# Shaping a nanobody against an Azoarcus anti-anti-sigma factor

Target, the Azoarcus anti-anti-sigma factor: MSHPADTDQPDAEDRLRVALTGDVDIYAAETLKAQLLDQLLRTRVLELDLAEVSLIDTAGMQILVLLKRTAEREGRELRLSQHSATAAEAIQFLGLGPFFGDPLPIQPQWT

Starting nanobody: DVQLVESGGGLVQPGGSLRLSCAASESTLGDYAMAWYRQGPGEQRELVAVIITKSLTIYADSVKGRFTISRDNAKNMVYLLMSNLRPEDTAVYYCNRDYSGPWGQGTQVTVSS

Structure prediction before any mutation:
Amino acid sequence: MSHPADTDQPDAEDRLRVALTGDVDIYAAETLKAQLLDQLLRTRVLELDLAEVSLIDTAGMQILVLLKRTAEREGRELRLSQHSATAAEAIQFLGLGPFFGDPLPIQPQWT
Amino acid sequence: DVQLVESGGGLVQPGGSLRLSCAASESTLGDYAMAWYRQGPGEQRELVAVIITKSLTIYADSVKGRFTISRDNAKNMVYLLMSNLRPEDTAVYYCNRDYSGPWGQGTQVTVSS
């Protein structure tokens, strides 16, 4: 069933916003995957605030990719926001900006 | 199989602080992420904070910057330090490894002027 016809706007009750703080890496990967998948499947929109992500390695990035693919498959939405410099650089370095589709923060280039 | 007992709740004024504790009956907490959830009057239980590793935590947006989750694996304890408390933080707080339960009695936090 789609949302009721009288509420075409995003349903605030179906939105979960959480902040990741720290190192999104291989050391945390299996546990983080389980937690974020559980949260994703309990909500229509899951937003991850990445402002305090201090490190993200390949395993961490693979978790975010998995979440995005799962959201699309299950008819849900993953949004990434507030990217730390580290998170934004990792996404840009791997060419994943278009894949995730979230705006990356504009960062001054070193001169 | 693992029993989790919450404590440390109480009545506090807005802007105040509390530290909640979660004691485990077994010494297996170190192998799992641990979380705090809360349930306000008439509300569904919601995630507050998760400690994934000593270097990675998750916070609900509504508590980011005010609450700090931590753990002491030697003591089988998980903590939630709550500061700058607001009336909307009023709830029964539960610790658990996931949403599935079983749930303990929780600990009541009431923020009222």

The target site combines a strand and loop, Arg17 to Val24, with a helix, Tyr27 to Arg42. The binder's CDR2 pairs with the strand through backbone hydrogen bonds and rests side chains against the helix. Numbering is sequential along each chain, and mutations are always in the binder. All structures and outcomes here are a structural model's predictions, plausible but untested by experiment.

## CDR2 and its neighbouring loops

Q: Step 1 makes A33P and Y99V. Binder Ala33 grazes target Thr31 and Gln35, while Tyr99 rests on target Asp38. What happens?

A: Predicted affinity is about unchanged, and the parent sequence, the best so far, stays. Pro33 settles against target Thr31, and Val99 against Gln35 and Asp38, so added contact need not bring a benefit.

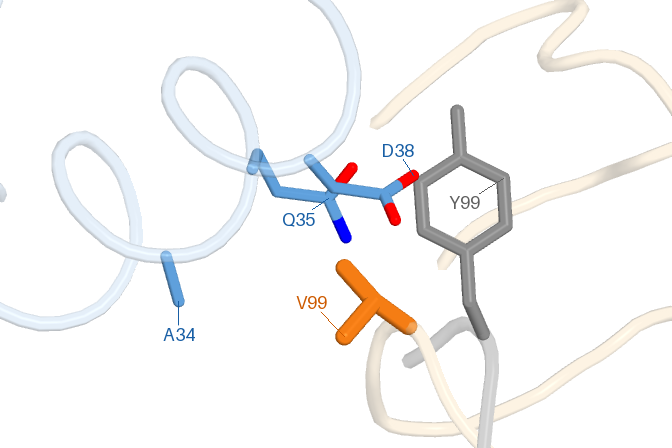
Y99V near target Ala34, Gln35 and Asp38, with the old binder overlaid on the new pose (old side chain gray, new orange, target blue). Only one of the repeated predictions is pictured each time, with dashes for its possible hydrogen bonds; the text follows the consensus of the predictions, so the two can differ.

Q: Binder Thr53 touches target Ala28, and Thr57 pairs its backbone with target Thr21. How do T53F and T57Q fare?

A: The modelled interface deteriorates sharply, with no reliable placement of the binder. Phenylalanine may be too bulky beside the helix, although either mutation could be responsible.

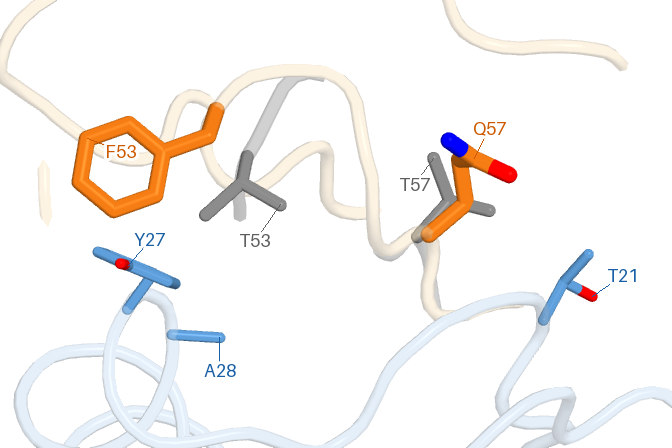
T57Q and T53F with target Thr21, Tyr27 and Ala28.

Q: What about L56Q and Y59S? Binder Leu56 lies against target Gly22, Asp23 and Leu32, and Tyr59 forms a backbone hydrogen bond with target Ala19.

A: Predicted affinity falls steeply, and the binding geometry becomes uncertain. Polar glutamine may be a poor substitute for leucine between loop and helix, and serine may support the strand less well.

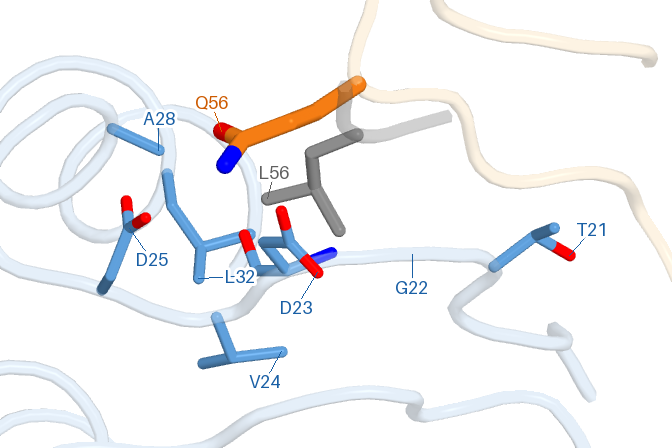
L56Q overlaid on the parent pose, near target Gly22, Asp23 and Leu32.

Q: Step 4 combines Y32D and S55K. Binder Tyr32 has no lasting target contact, while Ser55 touches target Asp23 and bonds to its backbone. What follows?

A: The modelled interface improves, and both mutations enter the parent sequence. Asp32 also lacks a steady partner, and Lys55 keeps serine's contacts. A positive charge near target Asp23 might help, but the contacts do not explain the gain.

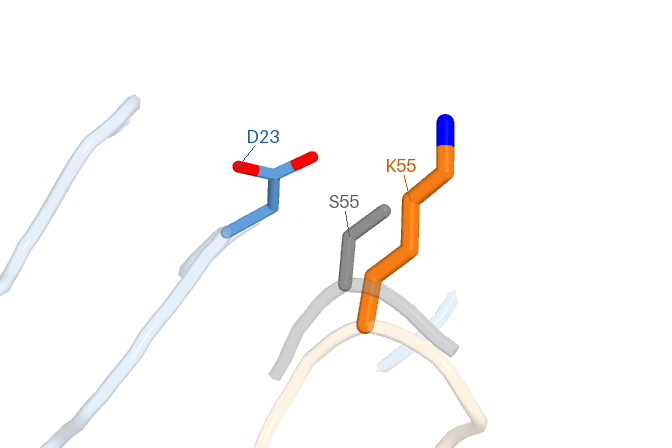
S55K beside target Asp23.

Q: Binder Ile52 now contacts target Thr31, Leu32 and Gln35, while binder Asp98 has no steady partner. What do I52V and D98G do?

A: Predicted affinity rises, and both are carried forward. Val52 sits on target Ala28 and Thr31, Gly98 brushes Gln35, and binder Ala33 gains contact with Thr31. Smaller side chains may let the helix settle better, or removing an acid may suit its acidic surface.

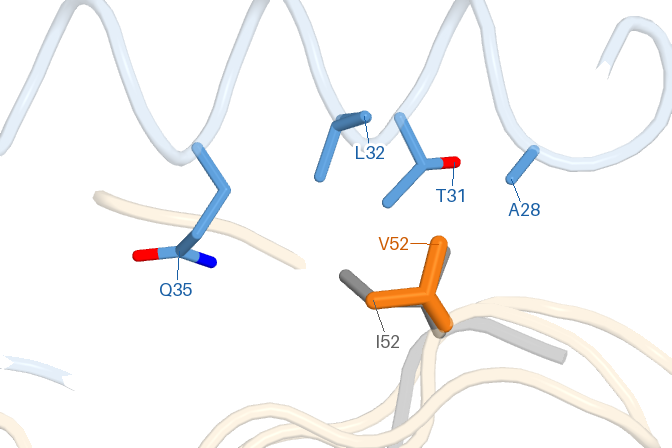
I52V with target Ala28, Thr31, Leu32 and Gln35.

Q: Next come T53M and K55A. Binder Thr53 leans on target Tyr27 and Ala28, and Lys55 touches target Asp23 and pairs with its backbone. What is the effect?

A: The pair is predicted to impair binding severely, leaving no dependable pose. Methionine may crowd the helix, and losing lysine's charge could also matter.

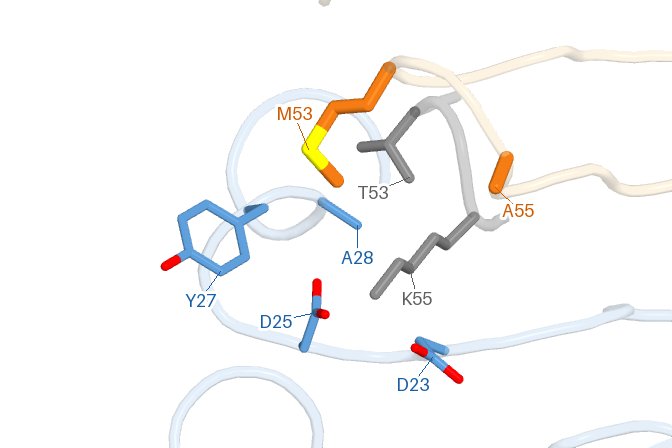
T53M and K55A overlaid on the parent pose, near target Asp23, Tyr27 and Ala28.

## The paired strand and the helix face

Q: Binder Thr57 bonds to the backbone of target Thr21, and Ile58 covers target Val18 and Leu20. What comes of T57S and I58V?

A: Predicted affinity falls. Ser57 and Val58 keep the same partners, but each is a carbon smaller. Valine probably fills the hydrophobic patch less fully, and serine favors strand geometry less than threonine.

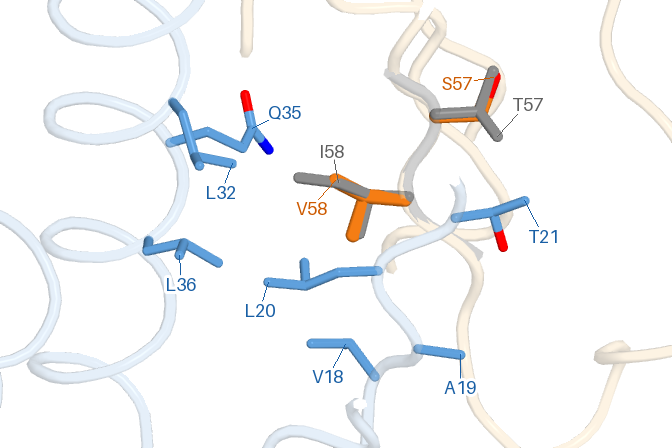
I58V and T57S with target Val18, Leu20 and Thr21.

Q: Binder Ala35 and Gly98 both just reach target Gln35. How do A35L and G98S fare?

A: The modelled interface deteriorates. Leu35 presses on target Gln35 and Ser98 only skims it, while binder Val50 loses its contact there. The leucine may simply displace a useful neighbour.

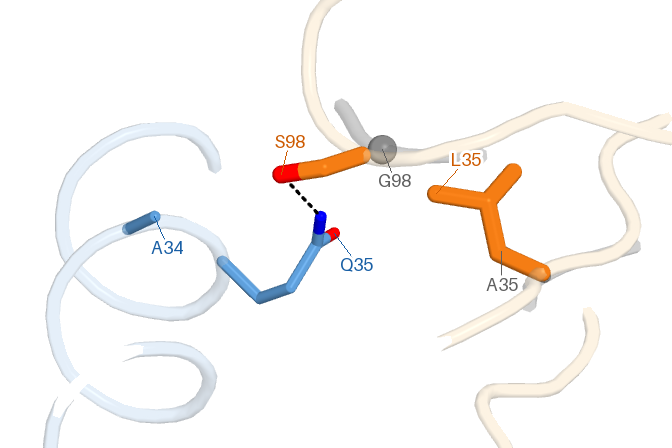
G98S and A35L beside target Ala34 and Gln35.

Q: Step 9 makes I58N and Y99Q, replacing the isoleucine on target Val18 and Leu20 and the tyrosine on target Asp38. What results?

A: A large fall in predicted affinity, with no trustworthy placement of the binder. The likelier cause is Asn58, whose amide would find few hydrogen-bond partners among hydrophobic side chains, though this step does not isolate it.

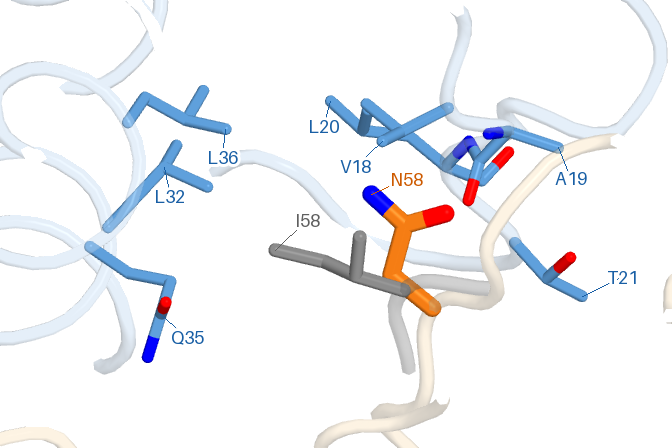
I58N overlaid on the parent pose, near target Val18, Leu20 and Leu32.

Q: With binder Leu56 on target Gly22, Asp23 and Leu32, and Tyr99 on target Asp38, what do L56I and Y99V bring?

A: The modelled interface deteriorates badly. Ile56 touches target Asp23 and Val24, and Val99 meets Ala34, Gln35 and Asp38. Binder Arg45, Ile58 and Gly98 gain helix contacts, but binder Val52 loses target Thr31. Since Y99V is tolerated in step 1, isoleucine's branching near the backbone is the stronger suspect.

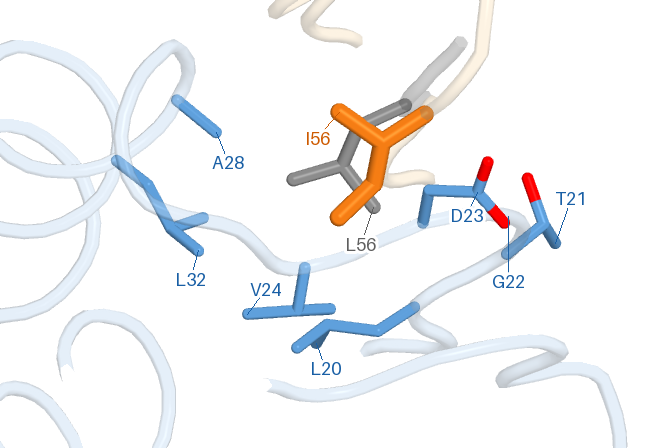
L56I among target Gly22, Asp23, Val24 and Leu32.

Q: T57V and I58A alter the threonine paired with target Thr21 and the isoleucine over target Val18 and Leu20. How does the design respond?

A: Predicted affinity falls a long way. Val57 retains the backbone bond and adds packing against Thr21, but Ala58 hardly reaches target Val18, Ala19 and Leu20. Leaving that patch underfilled would fit the other losses at position 58.

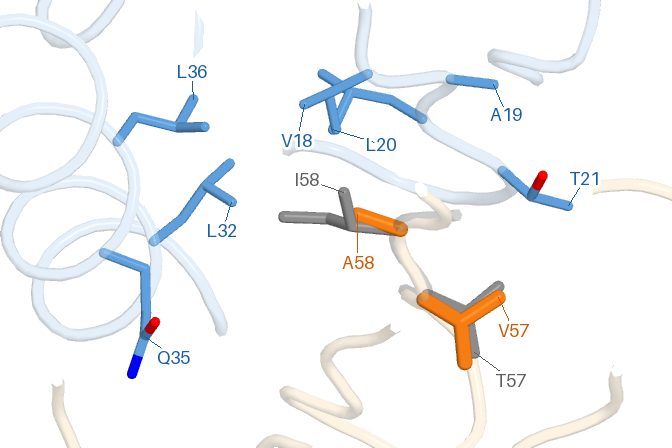
I58A and T57V with target Val18, Leu20 and Thr21.

Q: Binder Val52 rests on target Ala28 and Thr31, and Tyr59 pairs with the backbone of target Ala19. What about V52E and Y59W?

A: This step is predicted to impair binding. Trp59 keeps the backbone bond, while Glu52 only grazes the helix. Binder Thr53 loses target Ala28, and binder Leu56 shifts from Gly22 and Asp23 onto it, although binder Arg45 gains a bond to target Arg42. A charged side chain at position 52 may unsettle CDR2's packing.

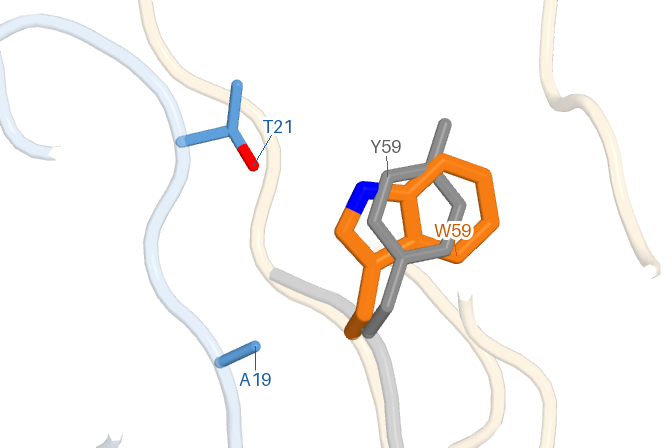
Y59W beside target Ala19 and Thr21.

## CDR3 and the flanks of CDR2

Q: What happens with T53G and Y99A, where binder Thr53 touches target Tyr27 and Ala28, and Tyr99 touches target Asp38?

A: The modelled interface deteriorates greatly. Gly53 holds no steady contact, Ala99 skims target Ala34 and Gln35, and binder Leu56 loses target Asp23. Both larger and smaller replacements accompany losses at position 53, suggesting that threonine's size suits it, though none is tested alone.

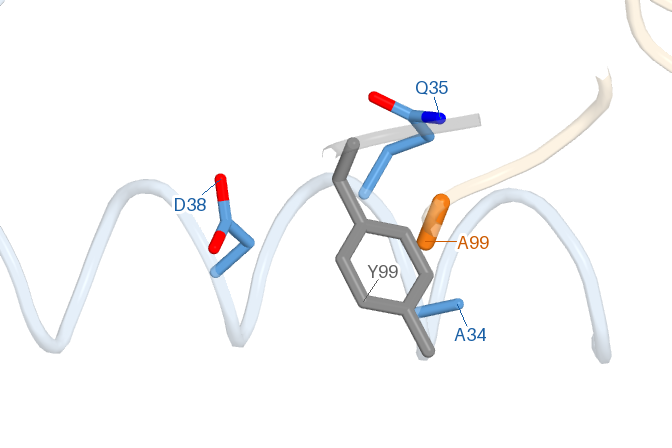
Y99A with target Ala34, Gln35 and Asp38.

Q: Binder Gly98 brushes target Gln35, next to Tyr99 on target Asp38. What do G98N and Y99D change?

A: Predicted affinity holds roughly level, and the parent sequence stays. Asn98 lightly touches target Ala34 and Gln35, while Asp99 sits near the like-charged Asp38. Perhaps solvent screens the repulsion at this edge.

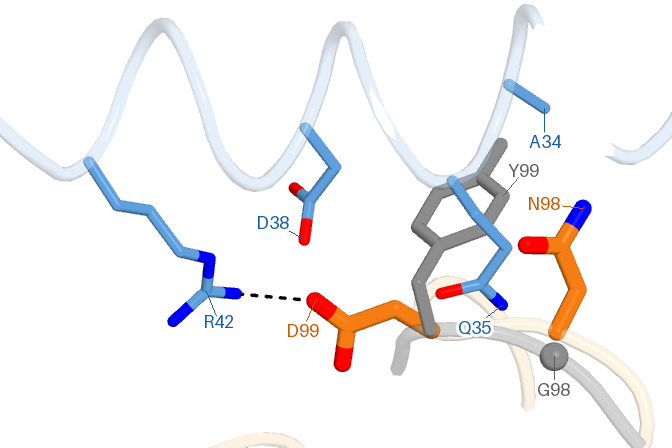
Y99D and G98N near target Gln35, Asp38 and Arg42.

Q: Step 15 makes V50N and L56Y. Binder Val50 contacts target Gln35, and Leu56 contacts target Gly22, Asp23 and Leu32. What follows?

A: Predicted affinity falls sharply, and no convincing pose emerges. Tyrosine may not fit a space that seems to suit leucine's shape, while Asn50 gives up a nonpolar surface facing the helix.

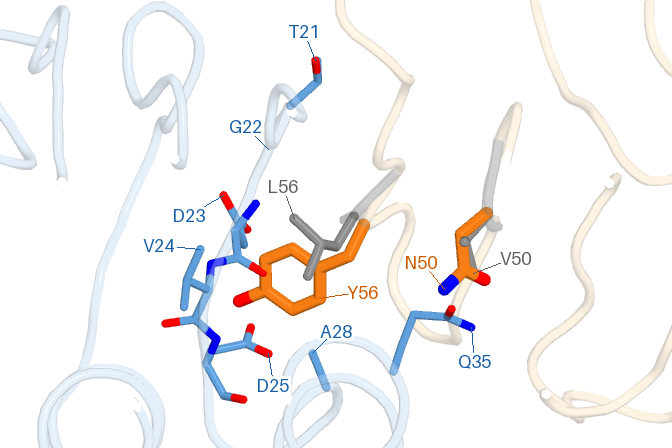
L56Y and V50N overlaid on the parent pose, near target Gly22, Asp23 and Gln35.

Q: Binder Tyr59 bonds to the backbone of target Ala19, and Tyr99 lies on target Asp38. How do Y59R and Y99T fare?

A: They are predicted to improve binding, and both are kept. Arg59 preserves the backbone bond and adds a salt bridge to target Glu52. Thr99 touches target Gln35 and Asp38, while binder Arg45 and Gly98 gain backbone hydrogen bonds to target Arg42 and Gln35, respectively. The salt bridge plausibly contributes, but the mutations share the credit.

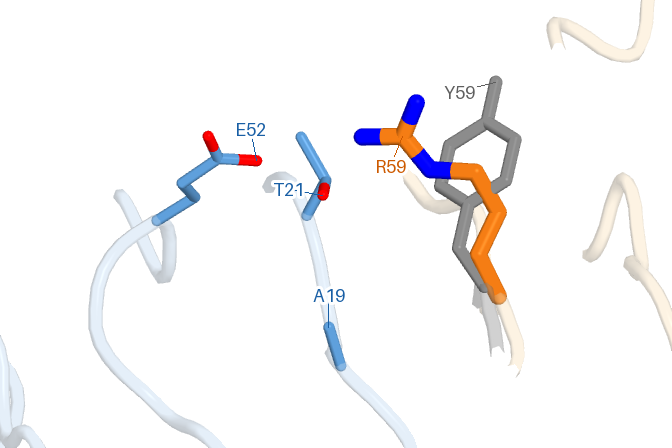
Y59R with target Ala19, Thr21 and Glu52.

## The whole interface

The best design comes from step 16 and carries Y32D, I52V, S55K, Y59R, D98G and Y99T. Its interface is confidently modelled and greatly improves on the start.

Final nanobody: DVQLVESGGGLVQPGGSLRLSCAASESTLGDDAMAWYRQGPGEQRELVAVIVTKKLTIRADSVKGRFTISRDNAKNMVYLLMSNLRPEDTAVYYCNRGTSGPWGQGTQVTVSS

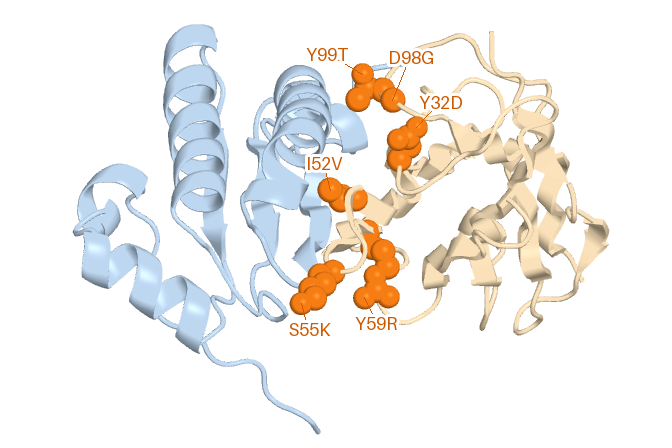
The final complex, target pale blue and binder pale orange, with side chains that differ from the start as orange spheres.

The predictions favor a binder whose backbone at positions 55, 57, 59 and 61 pairs with target Asp23, Thr21, Ala19 and Arg17. Along that strand they favor hydrophobic side chains of particular shape: Leu56 against the target loop, and Ile58 over target Val18 and Leu20. Compact binder residues, Ala35, Val50, Val52 and Thr53, suit the helix, while basic Arg59 and Lys64 complement target Glu52 and Asp49. Binder position 99 appears more forgiving.

Because the mutations come in pairs, the cautions are inferences: avoid shrinking Ile58 or making it polar, reshaping Leu56, resizing Thr53, enlarging Ala35 or placing an acid at position 52.